The starting design is a nanobody (VHH) of 113 residues, modelled against a bacterial acylphosphatase. Every structure and binding outcome here is a computed prediction, not a measurement.

Target sequence: MQDGPRTSLQARIQGRVQGVGFRFFVLREARGLGLTGTVANRPDGSVEVKAAGGREALEELLGRLRRGPTLSRVDHVEVQWDIPLPDMSEFTIEF

Starting nanobody: QVQLQESGGGLVQPGGSLRLSCAASGTTVSSNSMGWYRQAPGKERELVASIFTDGDIYYAESVEGRFTISRDNVKNTLYLQMNSLKPEDTAMYYCRDQLSGSWGQGTQVTVSS

Folding the sequences together gives this model.
């Protein structure tokens, strides 16, 4: 059964990350890496990314999240691997 | 340099309970997402439960309602309380620090009548 080759992550990015173009940064980077999933602002001021795809692409996304866009300050990236995500055909912003 | 040491496994009858512990060093259980995985013979390792730093929790459907993940920030220890154990819960159980990807050595849980 196919339960290992594709994987998924959920990341929570803390810092000065809302109101600085972070969600559009994530959308652009994730689509460029061929990943599916979502990005959303959380009420606590963090940004949450849920992404599925190849492990190498997800690791690269994580590296890009730790840097963030120019106007952001990324203080911490919390990651949870392997939590199942619904099948999605693209990467989108959730409001 | 992250070290995780699981304990608390053993042999238990169906319907029984066990509490697993994962003592951590080189990381702080409250500062990173932490998880419990299990691997039954002949199967791939699967995520059983995980906890975000803010207390949000994920449980696999097969254990929801029976297992409880928790942590003690003073002892720097992650726990898995396993109730109503079934033979299908038999597996090696592993603690994982989700940030570093480090694994413990595992503790065996065997549920057999």

Numbering runs sequentially along each chain, with no antibody scheme. The nanobody sits against the target strand spanning E78 to W81 and the loop after it. Binder residues S33, S50, I51, T53 and Q98 hydrogen-bond to the target's E78 or Q80, while F52 lies against R12, E78, Q80 and I83. Along the target's D82 to P84 loop, binder Y37, L47 and Y58 make contact, and R96 pairs with D82. Binder D54 and D56 form salt bridges with the target's R12 and R42. The binder also brings like charges together, with D54 near target D44 and R96 near target R55.

## Variant 1: position 53

Against the target, the variant with T to P at position 53 is predicted to perform far worse than the current lead, which is the starting design. T53, in CDR2, touches the target's E78 and hydrogen-bonds to it through both side chain and backbone. Proline has neither a hydroxyl nor a backbone NH, and it restricts the loop's shape, which probably explains why no reliable binding pose emerges.

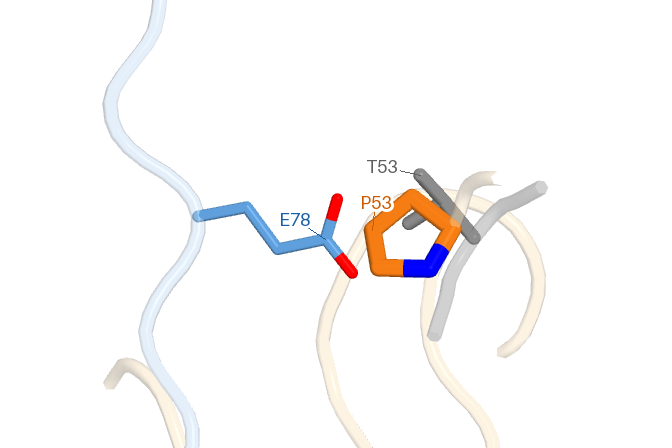
T to P at position 53, overlaid on the earlier pose near target E78, with the old side chain gray, the new one orange and target residues blue. These views use one predicted model apiece and draw its polar contacts as dashes; only those that persist from model to model count as bonds in the text.

## Variant 2: position 31

Engineered into the current lead, S to A at position 31 is predicted to preserve binding. Neither side chain makes lasting contact with the target from this CDR1 position, so the hydroxyl seems dispensable. The lead keeps S31.

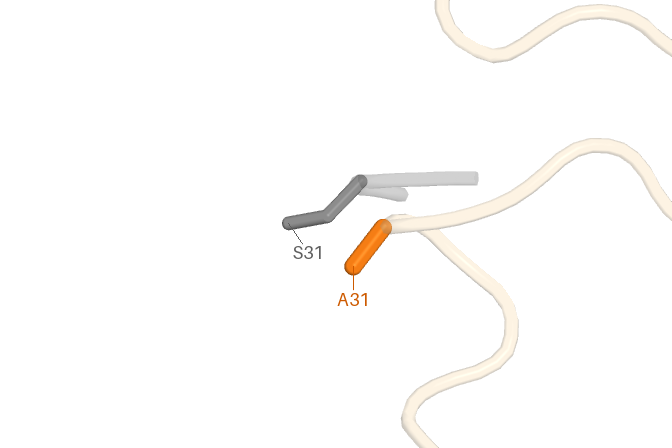
S to A at position 31, with no target residue close enough to draw.

## Variant 3: position 58

Carrying Y to R at position 58, the binder is expected to bind far worse than the current lead. The tyrosine in CDR2 rests on the target's I83 and P84, and with arginine the complex has no dependable pose. A flexible, charged chain is likely a poor cover for that nonpolar patch, and the target's nearby R12 and R42 may repel it.

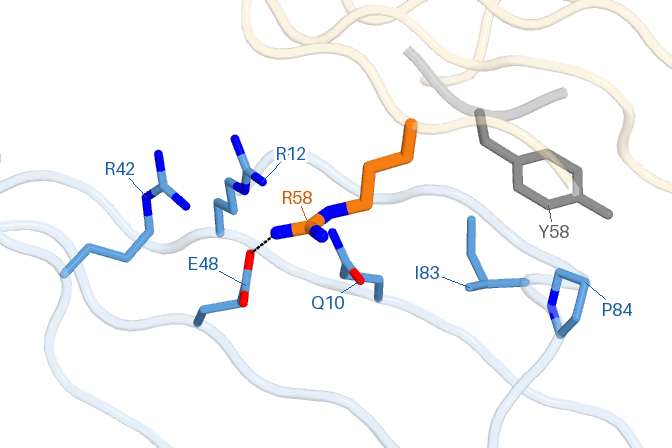
Y to R at position 58, with target Q10, R12, R42, E48, I83 and P84.

## Variant 4: position 52

The variant with F to L at position 52 is predicted to perform worse than the current lead. Leucine still meets the target's E78 and Q80 but no longer reaches R12 or I83. The hydrogen bonds from binder S33, I51 and Q98 to Q80 also disappear. This suggests that the broad ring both covers surface and steadies its neighbours on the strand.

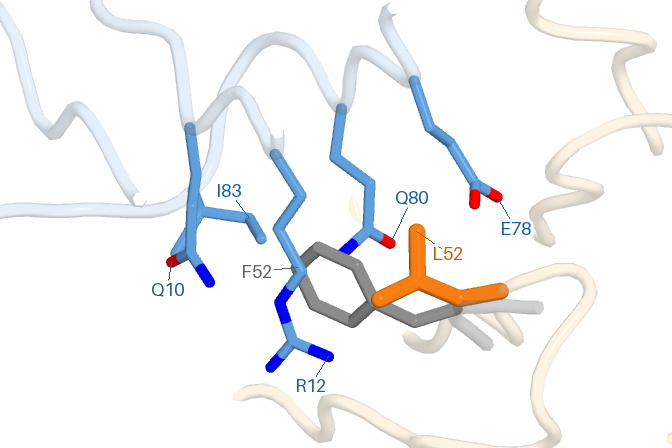
F to L at position 52, with target Q10, R12, E78, Q80 and I83.

## Variant 5: position 50

Introduced into the current lead, S to G at position 50 is predicted to tighten binding. Serine hydrogen-bonds to the target's Q80, whereas glycine only grazes it. Binder S33 also loses its bond to Q80, but the backbone of binder M34 gains one. Removing the side chain may let Q80 settle into a better fit against the nanobody's main chain. This variant becomes the current lead.

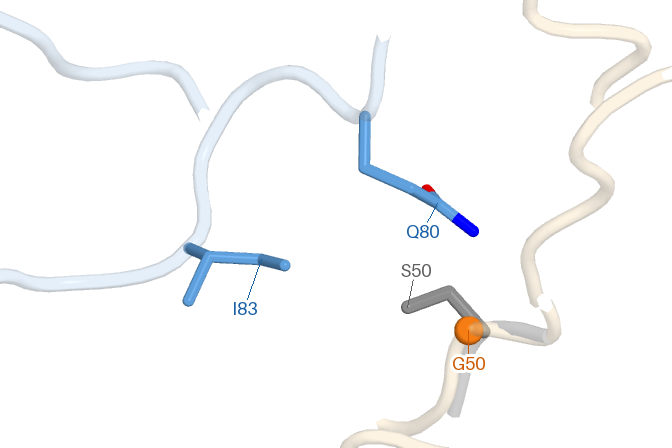
S to G at position 50, with target Q80 and I83.

## Variant 6: position 98

With Q to H at position 98, the binder is expected to bind far worse than the current lead. Q98, in CDR3, lies against the target's Q80 and hydrogen-bonds to it, and the histidine variant finds no convincing pose. Histidine can form hydrogen bonds too, but its rigid ring probably cannot match the reach and geometry of the glutamine amide.

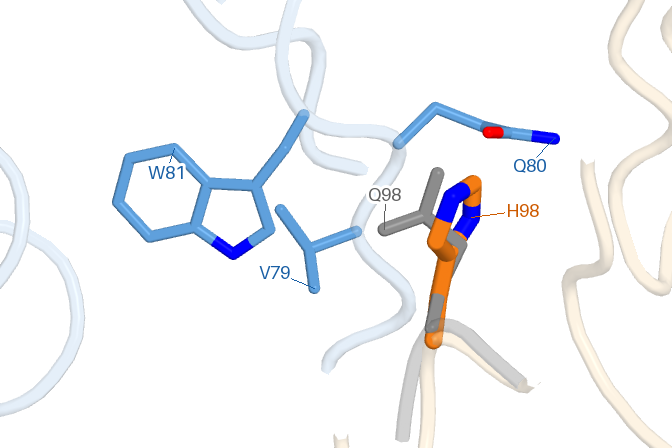
Q to H at position 98, overlaid on the earlier pose with target V79, Q80 and W81.

## Variant 7: position 34

In the prediction, the variant with M to F at position 34 performs on par with the current lead. Both residues bond to the target's Q80 through the backbone. The side chain here usually points into a nanobody's core, which would explain why the replacement matters little at the interface. M34 stays.

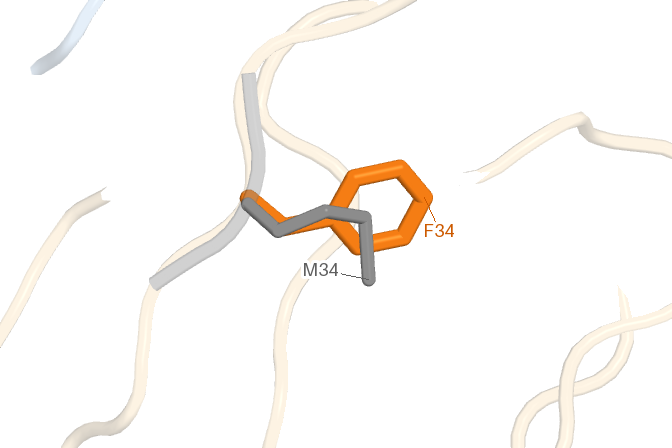
M to F at position 34, with no target residue near enough to be shown.

## Variant 8: position 33

Built into the current lead, S to R at position 33 is predicted to loosen binding sharply. S33, in CDR1, hydrogen-bonds to the target's E78 and sits against both E78 and Q80. Arginine could in principle pair with the glutamate, yet no trustworthy pose results. The likely problem is too little room for such a long side chain.

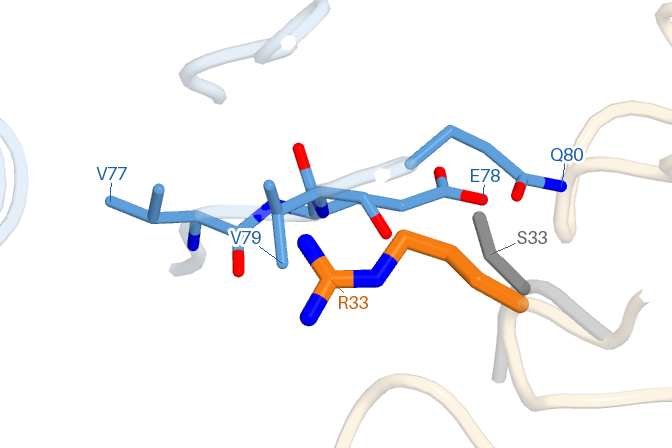
S to R at position 33, overlaid on the earlier pose with target V77, E78, V79 and Q80.

## Variant 9: position 32

Carrying N to R at position 32, the binder is expected to bind worse than the current lead. The asparagine in CDR1 only brushes the target's E78, and arginine makes no persistent contact, so it gains no salt bridge there. The contacts do not explain the decline.

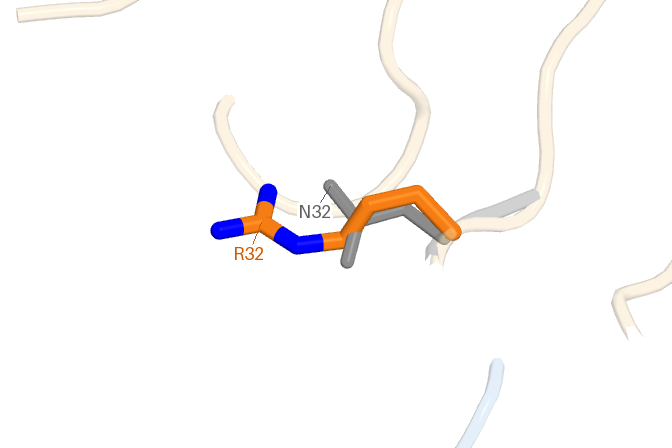
N to R at position 32, with no target residue within drawing range.

## Variant 10: position 52

Against the target, the variant with F to W at position 52 is predicted to perform better than the current lead. Tryptophan keeps contact with the target's R12, E78 and Q80, gives up I83, and adds Q10 and V79. Binder D54 loses its salt bridge to R42. The larger ring spans both target strands more fully, which apparently outweighs those losses and fits the poorer showing of leucine. The new lead carries G50 and W52.

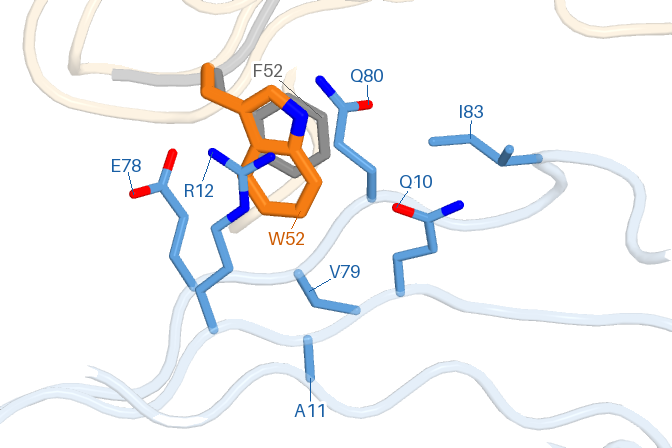
F to W at position 52, with target Q10, A11, R12, E78, V79, Q80 and I83.

## Variant 11: position 33

Placed in the current lead, S to I at position 33 is predicted to weaken binding greatly. Serine's contacts with the target's E78 and Q80 give way to a complex with no settled arrangement. Isoleucine cannot hydrogen-bond to E78 through its side chain, and its branch probably crowds the strand.

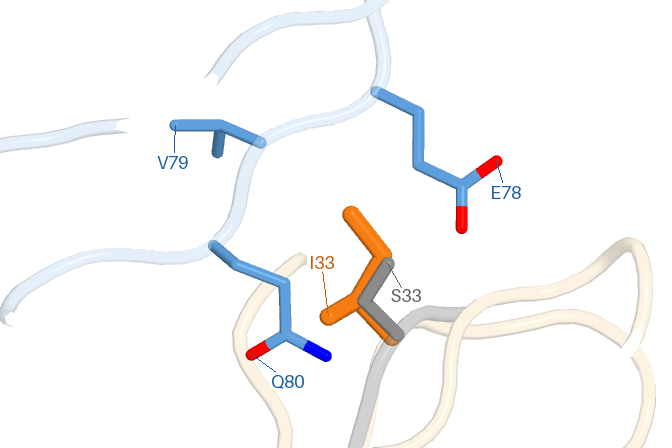
S to I at position 33, overlaid on the earlier pose with target E78, V79 and Q80.

## Variant 12: position 32

With N to L at position 32, the binder is expected to bind like the current lead. The faint touch on the target's E78 is lost, and leucine finds no stable partner. Elsewhere, binder L99 gains contact with V79 while S33 loses contact with Q80, changes that may cancel. The position evidently does not need asparagine, though it accepts leucine more readily than arginine. The lead keeps N32.

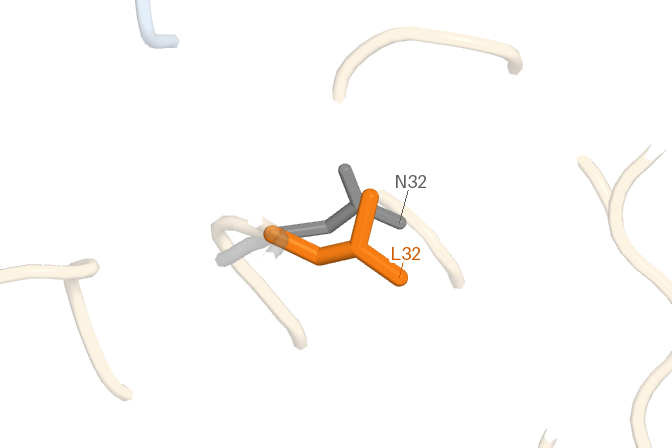
N to L at position 32, with no target residue close enough to appear.

## Variant 13: position 33

The variant with S to K at position 33 is predicted to perform far worse than the current lead. Lysine is slimmer than arginine and also complements the charge of the target's E78, but again no reliable pose appears. Favorable charge does not seem to make up for the loss of serine's compact fit against E78 and Q80.

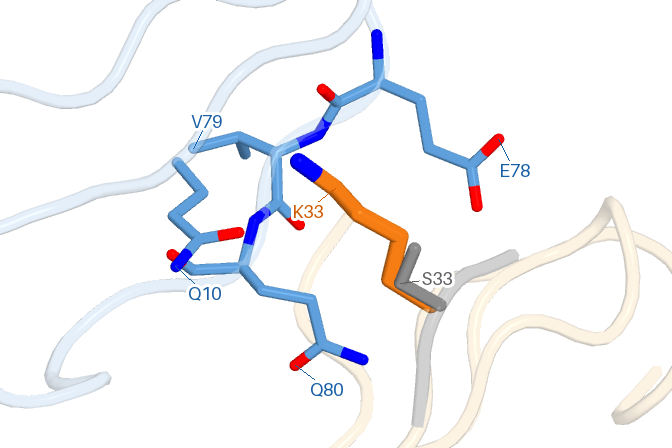
S to K at position 33, overlaid on the earlier pose with target Q10, E78, V79 and Q80.

## Variant 14: position 58

Engineered into the current lead, Y to V at position 58 is predicted to loosen binding. Valine still touches the target's I83 but falls short of P84. Binder S33 also stops resting against E78 and Q80, and binder Y37 loses its hydrogen bond to D82. Together with the arginine result, this suggests that nonpolar character helps here, but that tyrosine's reach is needed to seat the interface fully.

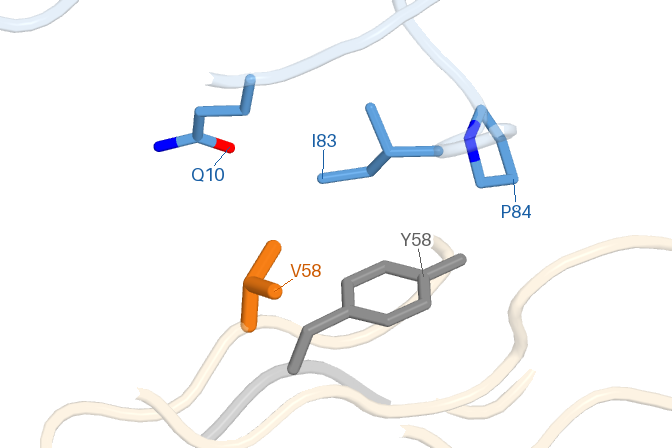
Y to V at position 58, with target Q10, I83 and P84.

## Variant 15: position 98

Carrying Q to V at position 98, the binder is expected to bind far worse than the current lead. Valine is too short and nonpolar to reproduce glutamine's hydrogen bond to the target's Q80, and no credible pose is found. Since histidine also fares badly, the position seems to need glutamine's particular combination of length and polarity.

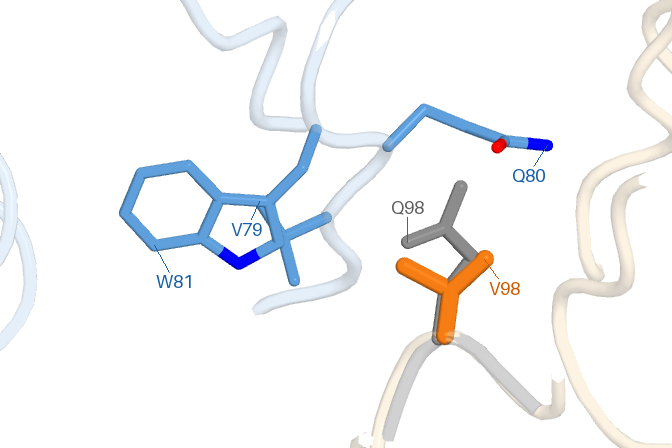
Q to V at position 98, overlaid on the earlier pose with target V79, Q80 and W81.

## Variant 16: position 56

Against the target, the variant with D to S at position 56 is predicted to perform on par with the current lead. A hydrogen bond to the target's R12 takes the place of a salt bridge. A neutral polar partner appears sufficient, perhaps because binder D54 still offers a negative charge nearby. D56 is retained.

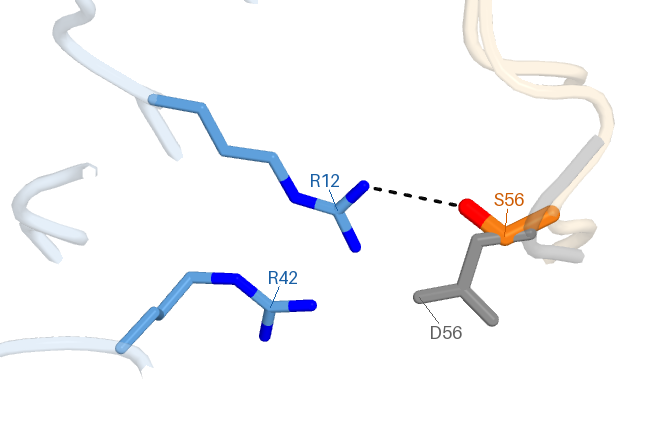
D to S at position 56, with target R12 and R42.

## Variant 17: position 50

Introduced into the current lead, G to W at position 50 is predicted to loosen binding severely. Glycine makes only glancing contact with the target's Q80, and with tryptophan the complex has no dependable pose. The ring probably takes up space that Q80 needs, consistent with glycine outperforming even serine here.

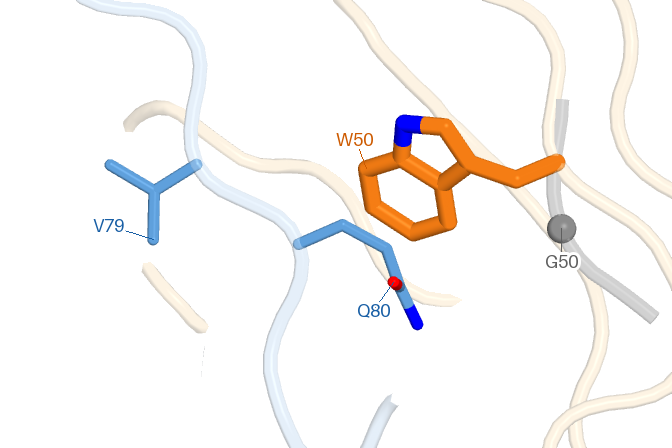
G to W at position 50, with target V79 and Q80.

## Variant 18: position 33

With S to L at position 33, the binder is expected to bind far worse than the current lead. Leucine lacks the hydroxyl that bonds to the target's E78, and it yields no convincing pose. Arginine, isoleucine, lysine and leucine are all larger than serine, so crowding is a plausible shared cause. All of them also remove the hydroxyl, so the two effects cannot be separated.

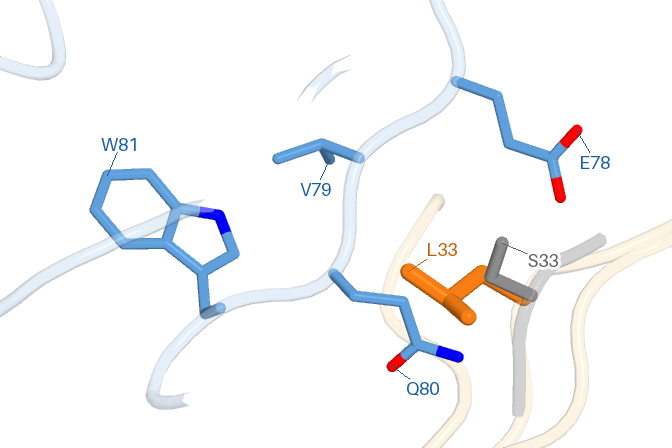
S to L at position 33, overlaid on the earlier pose with target E78, V79, Q80 and W81.

## The final design and what the target favors

The best design overall carries S to G at position 50 and F to W at position 52. It is predicted to bind far better than the starting design, although confidence in its modelled interface is only moderate.

Final sequence: QVQLQESGGGLVQPGGSLRLSCAASGTTVSSNSMGWYRQAPGKERELVAGIWTDGDIYYAESVEGRFTISRDNVKNTLYLQMNSLKPEDTAMYYCRDQLSGSWGQGTQVTVSS

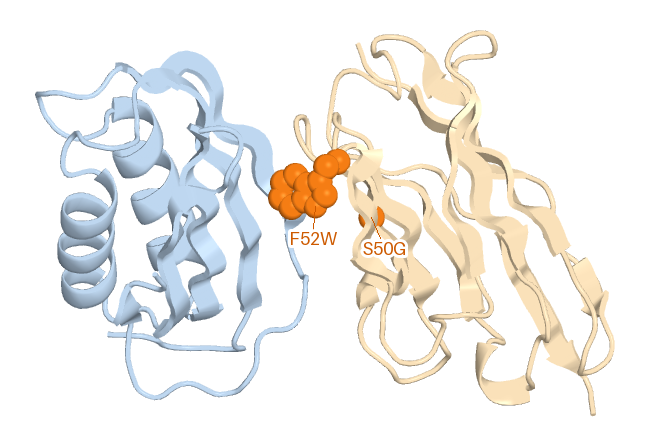
The whole final complex, with the target pale blue, the binder pale orange and the side chains that differ from the start as orange spheres.

The predictions favor a close polar fit around the target's E78 and Q80. On the binder, that means a small serine at 33 and threonine at 53 for E78, glutamine at 98 for Q80, and glycine at 50, which seems to leave Q80 room to reach the backbone. Large aromatics are favored beside this polar centre, with tryptophan at 52 across the two strands and tyrosine at 58 over target I83 and P84.

Binder Y37, L47 and R96 contact the target's D82 region, and D54 pairs with R12, but these positions are untested. Positions 31, 34 and 56 tolerate the replacements tried, as does 32 with leucine.

The predictions argue against bulk at 33 or 50, proline at 53, smaller aliphatic side chains at 52 or 58, histidine or valine at 98, and arginine at 32 or 58. In particular, adding a positive charge near the target's E78 never improves predicted binding in these variants.